# Antibody substitutions against a Methanobacterium ABM domain

The target is an ABM domain-containing protein from Methanobacterium.

Target sequence: MEVITFVEGNVPISKIKEFESDYKNLKQNEKPEGMIASYLIQDADRKGRYIIETVWVSQEALDKMGNEQLEVVELFERSGIRPTIRAYNMVNNF

Starting Fv, with VH and VL each numbered sequentially: VH: EVQLVESGGGLVQPGGSLRLSCAASGFTISYYNMHWVRQAPGKGLEWVASINVLFGLTSYADSVKGRFTISADTSKNTAYLQMNSLRAEDTAVYYCARLGSDKKKKYYYFGLDYWGQGTLVTVSS VL: DIQMTQSPSSLSASVGDRVTITCRASQSDSKLSVAWYQQKPGKAPKLLIYSTSNLASGVPSRFSGSRSGTDFTLTISSLQPEDFATYYCQQDDGRYPLTFGQGTKVELK

The two are predicted to dock like this:
């Protein structure tokens, strides 16, 4: 069963360009095995409110991404914020 | 130095409950996946449960699903296994173990790289 | 689900022998990998090989892992006195539950 993770935080306006650049640099290399997709999304009405949404083939794939999980949390922490973290089972899609 | 120390094993009657603890040192469990693996006397290894501590996600073997609950307390750097409705076939040495991580190779970490010494659970009338 | 059949269940060998232990997957899957563990009596298992062929830290180079088709193999090139133990494979097909082979006991002849 696929799993979706959300790592969310409010990035200060002064740090937005650096934050977006850091995310892009993180994804320049190989895509981790078991990652279907990763998205950097921003709240349409709240500039600086970002979510990193990641889709994993399974919970074991997510569990094996240890360094990747830590790296996305560290992206927010480098911007001076502690992100909130959620995970969900993808029970259906189309 | 990475260490895992299990405790809480003992003798319990069928239908009883027991809580195992796995105290970790030398690393922060928040960033790791913790596992319980058991071994019945004279038998092989059987995976029991896992927890992704960062996300709070759990998985269980079918043989324990609904009876056992894995959890973690990050303030104590400790993982737990709550075992309810115990049966004779649950008699085993219970090991806690950590899923390995290689910071230099993003996804070259499959295997339980550190194990505790185990704690014996005996379920007998 | 992929089942792993470990063979042999036991073997007798002398110091210096080449030892080969096999785990066979019930079906082919290109993403399947295996970890190998060593366990001595009264002790916890110790990781030897991860991701089929990678030597874990501190493990002697006489241990190696490989794959051919559905067969995963642990090889000890020259058995040492400290290598008499039980060996387990653990399959990784990218899903829970995790499963172990039934074990192979390596005994002194």

All structures and binding changes described here are computed predictions, and none has been measured in the laboratory.

## 1. VH F55L and S59N

This pair signals a predicted loss of affinity relative to the starting design, which remains the reference. VH Phe55 lies against target Thr5, Leu62, Gln69, Ile85, Arg86 and Ala87, while VH Ser59 hydrogen-bonds to target Gln59. The variant cannot be placed reliably. Leucine may underfill the ring's broad footprint, although either substitution could be responsible.

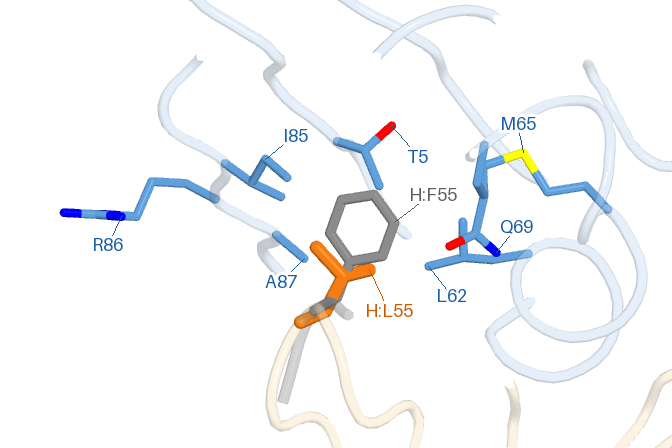
VH F55L is overlaid on the reference pose near target Leu62, Gln69 and Ile85, with the old side chain gray, the new one orange and target residues blue. Dashes in these pictures mark polar contacts in a single prediction; a bond that most other predictions lack is treated as absent in the text.

## 2. VH F110L

The prediction for F110L is essentially unchanged binding, so the reference stands. Phe110, in CDR-H3, rests against target Lys64, whereas leucine makes no lasting contact. The ring appears dispensable at this stage.

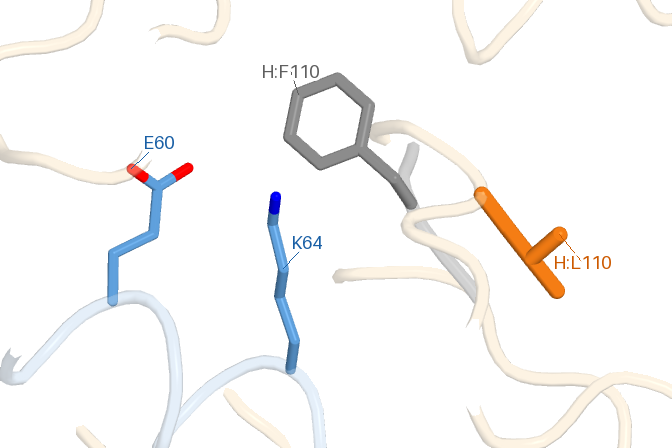
VH F110L is shown with target Glu60 and Lys64.

## 3. VH K103G, VH F110W and VL R95L

Together these read as a loss for modelled binding and are dropped. In the reference, VH Lys103 grazes target Asn67, VH Phe110 meets target Lys64, and the VL Arg95 backbone hydrogen-bonds to target Glu60. No dependable pose emerges. Removing positive charge near Glu60 or enlarging the ring could hurt, but the effects cannot be separated.

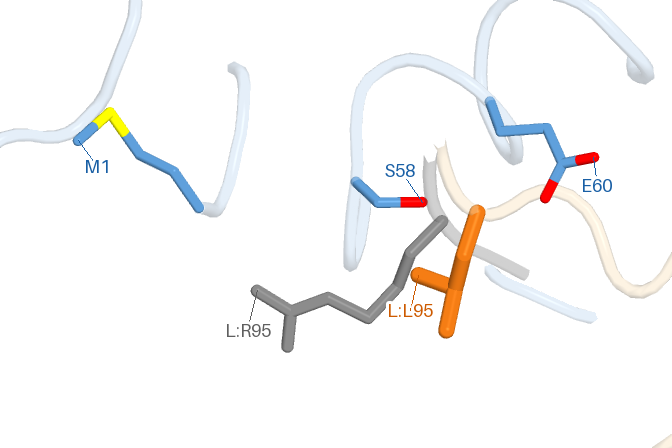
VL R95L is overlaid on the reference pose beside target Ser58 and Glu60.

## 4. VH N33G and Y108F

All told, this variant is predicted to bind more strongly and becomes the reference. VH Gly33 gives up the asparagine's packing and hydrogen bond to the target Asp63 backbone. VH Phe108 brushes target Lys64 and Met65, where tyrosine had no stable contact, and VH Leu57 gains a backbone hydrogen bond to target Gln59. These modest shifts do not clearly explain the gain.

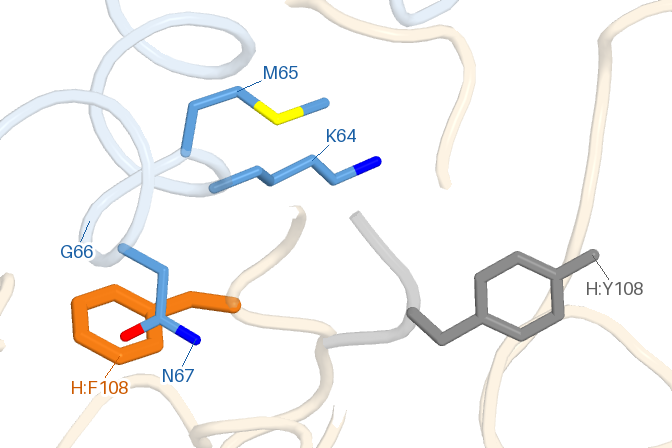
VH Y108F is shown with target Lys64, Met65, Gly66 and Asn67.

## 5. VH S50Q and VL G94E

The computed effect on binding is strongly detrimental, and neither substitution is kept. VH Ser50 only skims target Gln59, while the VL Gly94 backbone hydrogen-bonds to target Ser58 and Glu60. The variant has no credible pose. Glutamate might repel Glu60, and either larger side chain might crowd the interface.

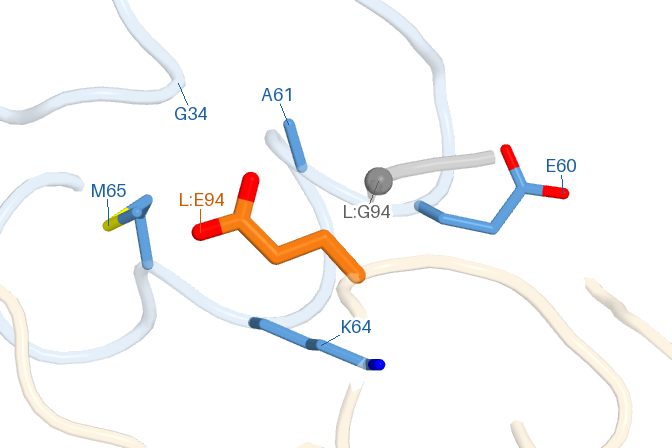
VL G94E is shown with target Glu60, Ala61 and Lys64.

## 6. VH L99G

According to the model, L99G greatly decreases binding and is discarded. Leu99, in CDR-H3, lies against target Asp63 and Lys64; with glycine, the pose becomes uncertain. In this reference, which also has glycine at VH 33, the leucine probably provides needed support against the helix.

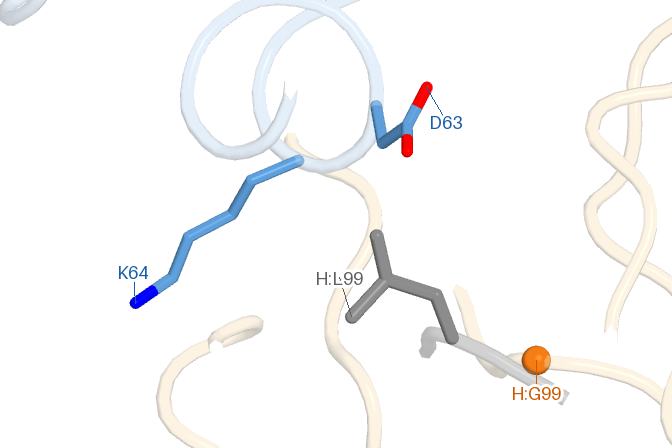
VH L99G is shown with target Asp63 and Lys64.

## 7. VL D92L

D92L registers as neutral for predicted affinity and is not adopted. Asp92, in CDR-L3, forms a salt bridge with target Lys64 but sits near the like-charged Glu60. Leucine removes both interactions, which may offset each other, and only grazes Lys64. VH Leu99 also loses its packing, and the backbone hydrogen bond to target Gln59 passes from VH Leu57 to VH Thr58.

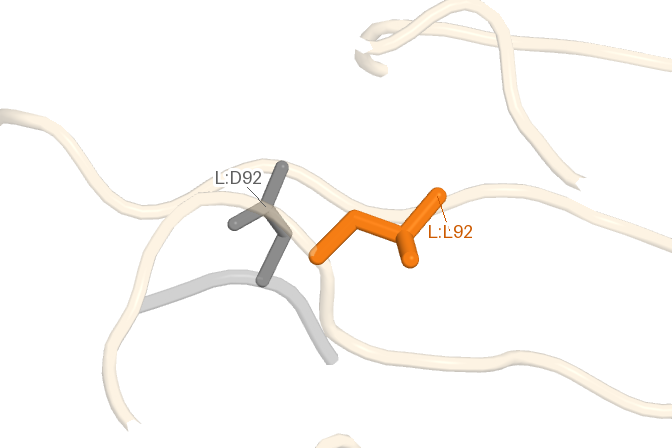
VL D92L is shown with no target residue close enough to draw.

## 8. VH L99G and F108Y

The forecast for this pair is a large binding loss, leaving the reference in place. VH Leu99's packing on target Asp63 and Lys64 is removed, and tyrosine replaces the ring lightly touching target Lys64 and Met65. No trustworthy pose results. L99G alone is similarly damaging, so little can be inferred about the tyrosine.

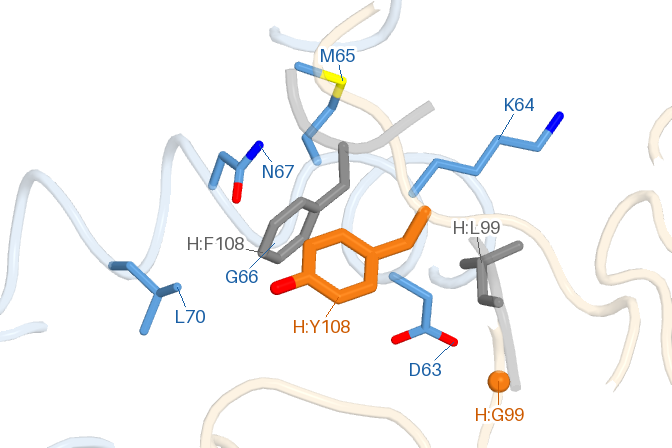
VH L99G and F108Y are shown with target Asp63, Lys64 and Met65.

## 9. VH L57I and D102P

These substitutions appear immaterial to modelled binding and are not retained. VH Ile57 reproduces leucine's packing on target Val3, Gln59 and Ala87 and its backbone hydrogen bond to Gln59, as suits a similar aliphatic residue. VH Pro102 makes a backbone hydrogen bond to target Asn67, which aspartate only brushes, without evident benefit.

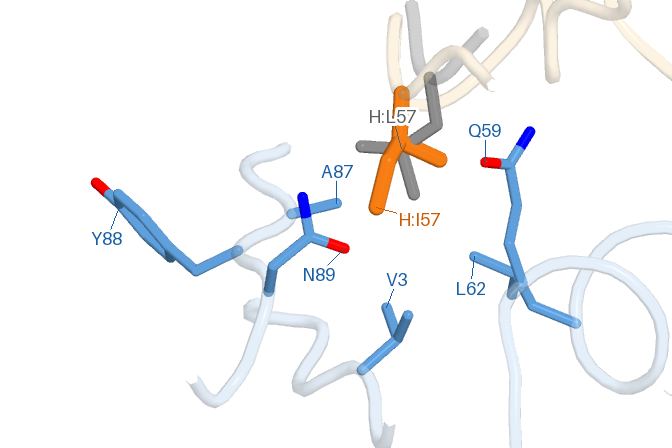
VH L57I is shown with target Val3, Gln59 and Ala87.

## 10. VL D92N and G94R

Overall, this variant is expected to bind more weakly, and the reference holds. Asparagine removes the charge that pairs VL Asp92 with target Lys64, while arginine replaces the glycine whose backbone bonds to target Ser58 and Glu60. The pose is unresolved. Variants with either charge at VL 94 fare poorly, suggesting limited room, though neither substitution is tested alone.

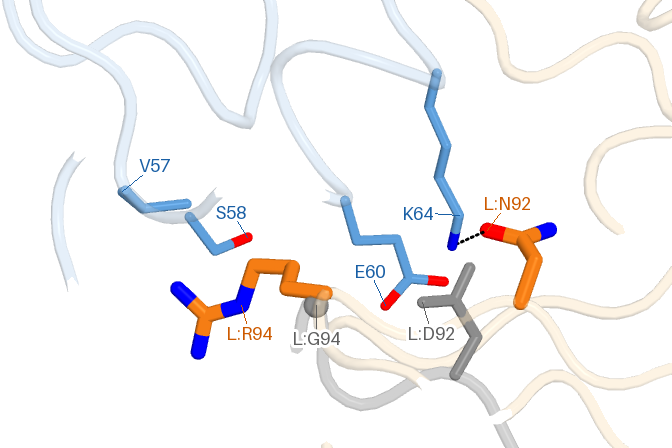
VL D92N and G94R are shown with target Ser58, Glu60 and Lys64.

## 11. VL D93G

The predicted effect of D93G is favorable, making it the new reference. Asp93 has no persistent target contact, whereas the glycine backbone hydrogen-bonds to target Lys64. VH Phe108 now packs on Lys64, VH Phe110 on target Asp63, and VL Tyr96 gains a backbone hydrogen bond to target Glu60. VH Leu99 loses its packing and VH Leu57 its backbone bond. Shedding an acidic side chain may let CDR-L3 settle against this partly acidic helix.

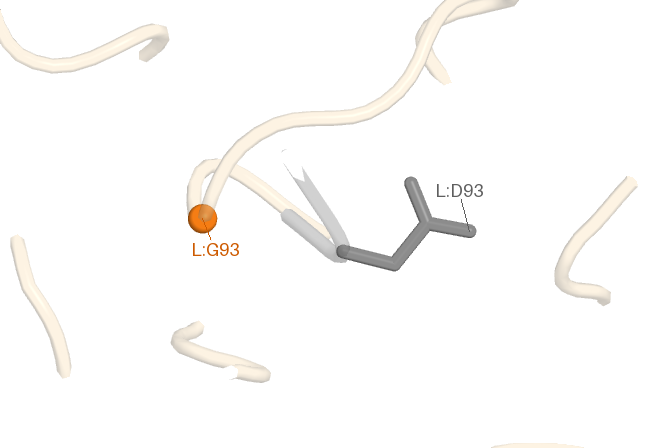
VL D93G is shown with no target residue close enough to draw.

## 12. VH G33N, S59V and L99G

In the model, this combination increases binding and is carried forward. VH Asn33 restores the hydrogen bond to the target Asp63 backbone. VH Val59 trades serine's hydrogen bond to target Gln59 for a glancing contact, and VH Leu54 leaves target Gln69. VH Leu99 by now only grazes Asp63, and glycine makes no steady contact. That diminished role, or the returning asparagine, may explain why L99G is tolerated here.

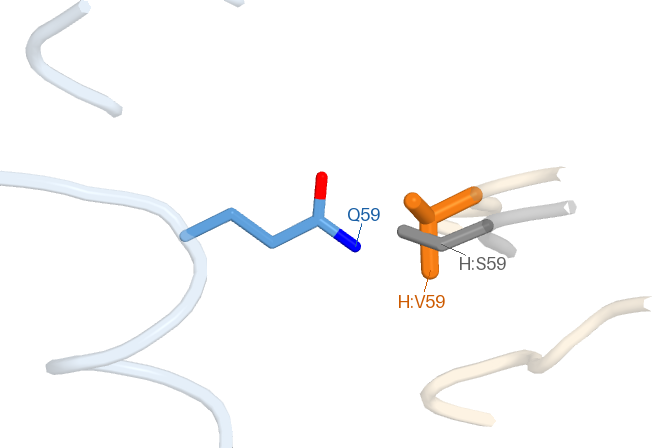
VH S59V is shown with target Gln59.

## 13. VH Y31N and L54F

This pair signals a large predicted affinity loss and is set aside. VH Tyr31 packs on target Leu70, which the smaller, polar asparagine scarcely reaches. VH Phe54 keeps leucine's contact with target Ile85 and adds Val73. Poorer coverage of Leu70 is a plausible cause, but the bulkier ring may also contribute.

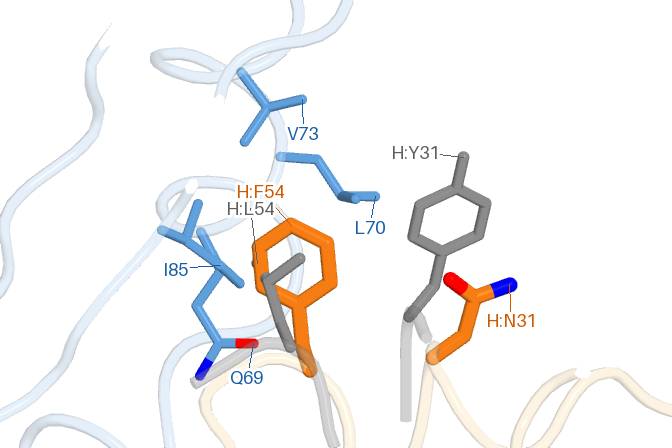
VH Y31N and L54F are shown with target Leu70, Val73 and Ile85.

## 14. VH F55L and L57D

The prediction here is much weaker binding, so the reference is unchanged. VH Phe55 covers target Thr5, Leu62, Gln69, Ile85 and Ala87, and VH Leu57 adjoins target Gln59 and Ala87. The variant finds no convincing pose. Shrinking the ring while placing a charge beside it probably undermines this largely nonpolar patch.

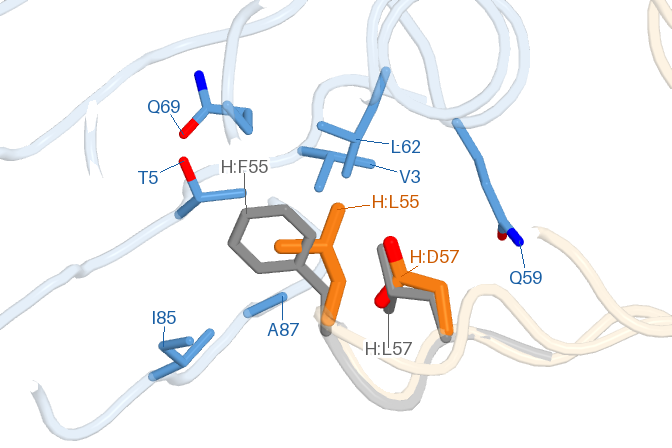
VH F55L and L57D are overlaid on the reference pose near target Leu62, Ile85 and Ala87.

## 15. VH Y31M

Y31M reads as a gain for modelled binding and becomes the reference. Methionine, in CDR-H1, packs on target Leu70 as tyrosine does, and VH Leu54 regains target Gln69. A flexible, nonpolar side chain may fit Leu70 better while allowing neighboring CDR-H2 to settle.

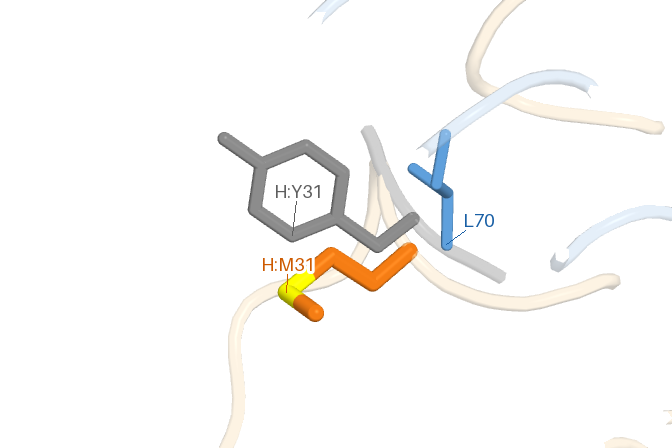
VH Y31M is shown with target Leu70.

## 16. VH N33G, L57F and Y107W

Taken together, these substitutions are predicted to weaken binding greatly and are rejected. VH Gly33 forfeits the hydrogen bond to the target Asp63 backbone. VH Phe57 adds target Val3 and Leu62 to leucine's contacts, while VH Trp107 keeps target Met65 but loses Lys64. The losses around Asp63 and Lys64 may outweigh the extra packing, although no substitution is isolated.

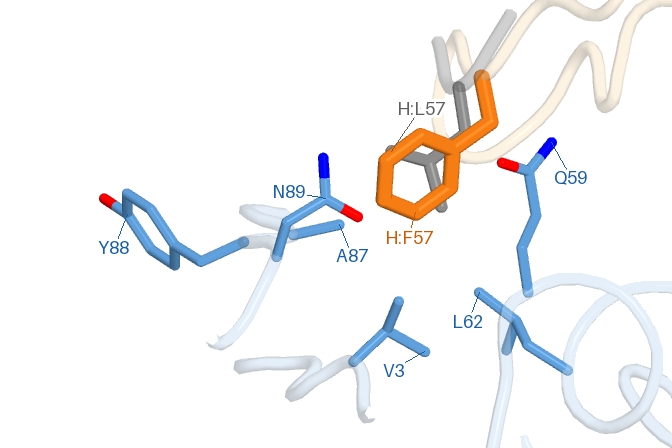
VH L57F is shown with target Val3, Gln59, Leu62 and Ala87.

## The best design and what the target favors

The best design comes from step 15 and carries VH Y31M, S59V, L99G and Y108F with VL D93G. It has a confidently modelled interface and is predicted to bind far better than the start.

Final sequence: VH: EVQLVESGGGLVQPGGSLRLSCAASGFTISMYNMHWVRQAPGKGLEWVASINVLFGLTVYADSVKGRFTISADTSKNTAYLQMNSLRAEDTAVYYCARGGSDKKKKYFYFGLDYWGQGTLVTVSS VL: DIQMTQSPSSLSASVGDRVTITCRASQSDSKLSVAWYQQKPGKAPKLLIYSTSNLASGVPSRFSGSRSGTDFTLTISSLQPEDFATYYCQQDGGRYPLTFGQGTKVELK

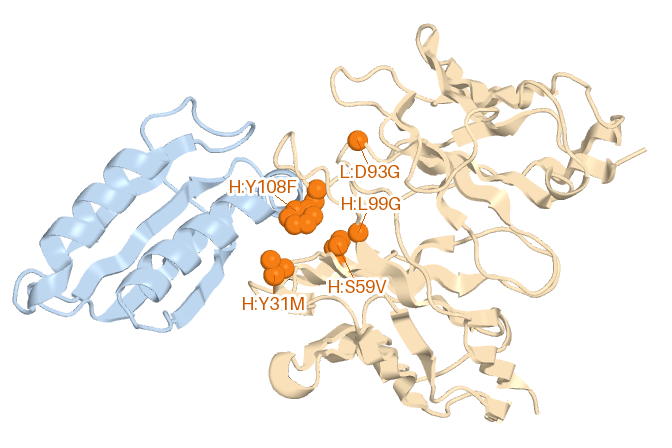
The final complex shows the target in pale blue, the binder in pale orange and side chains that differ from the start as orange spheres.

The predictions favor nonpolar coverage of the target's strands and adjoining helical surface: an aromatic VH Phe55 over Leu62, Ile85 and Ala87, aliphatic residues at VH 54 and 57, and methionine at VH 31 against Leu70.

Target Asp63 takes hydrogen bonds from VH Asn33, VH Asn52 and VL Tyr96. Rings at VH 107, 108 and 110 lie against target Lys64, and glycine is favored at VL 93 and probably 94. VH Lys106 and VL Lys31 form salt bridges with target Glu71 and Glu33, though their value is untested.

On evidence mostly from combined substitutions, the predictions disfavor shrinking VH Phe55, introducing charge at VH 57 or VL 94, a small polar residue at VH 31, and glycine at both VH 33 and 99. Enlarging side chains to add contacts brings no predicted benefit in the variants tried.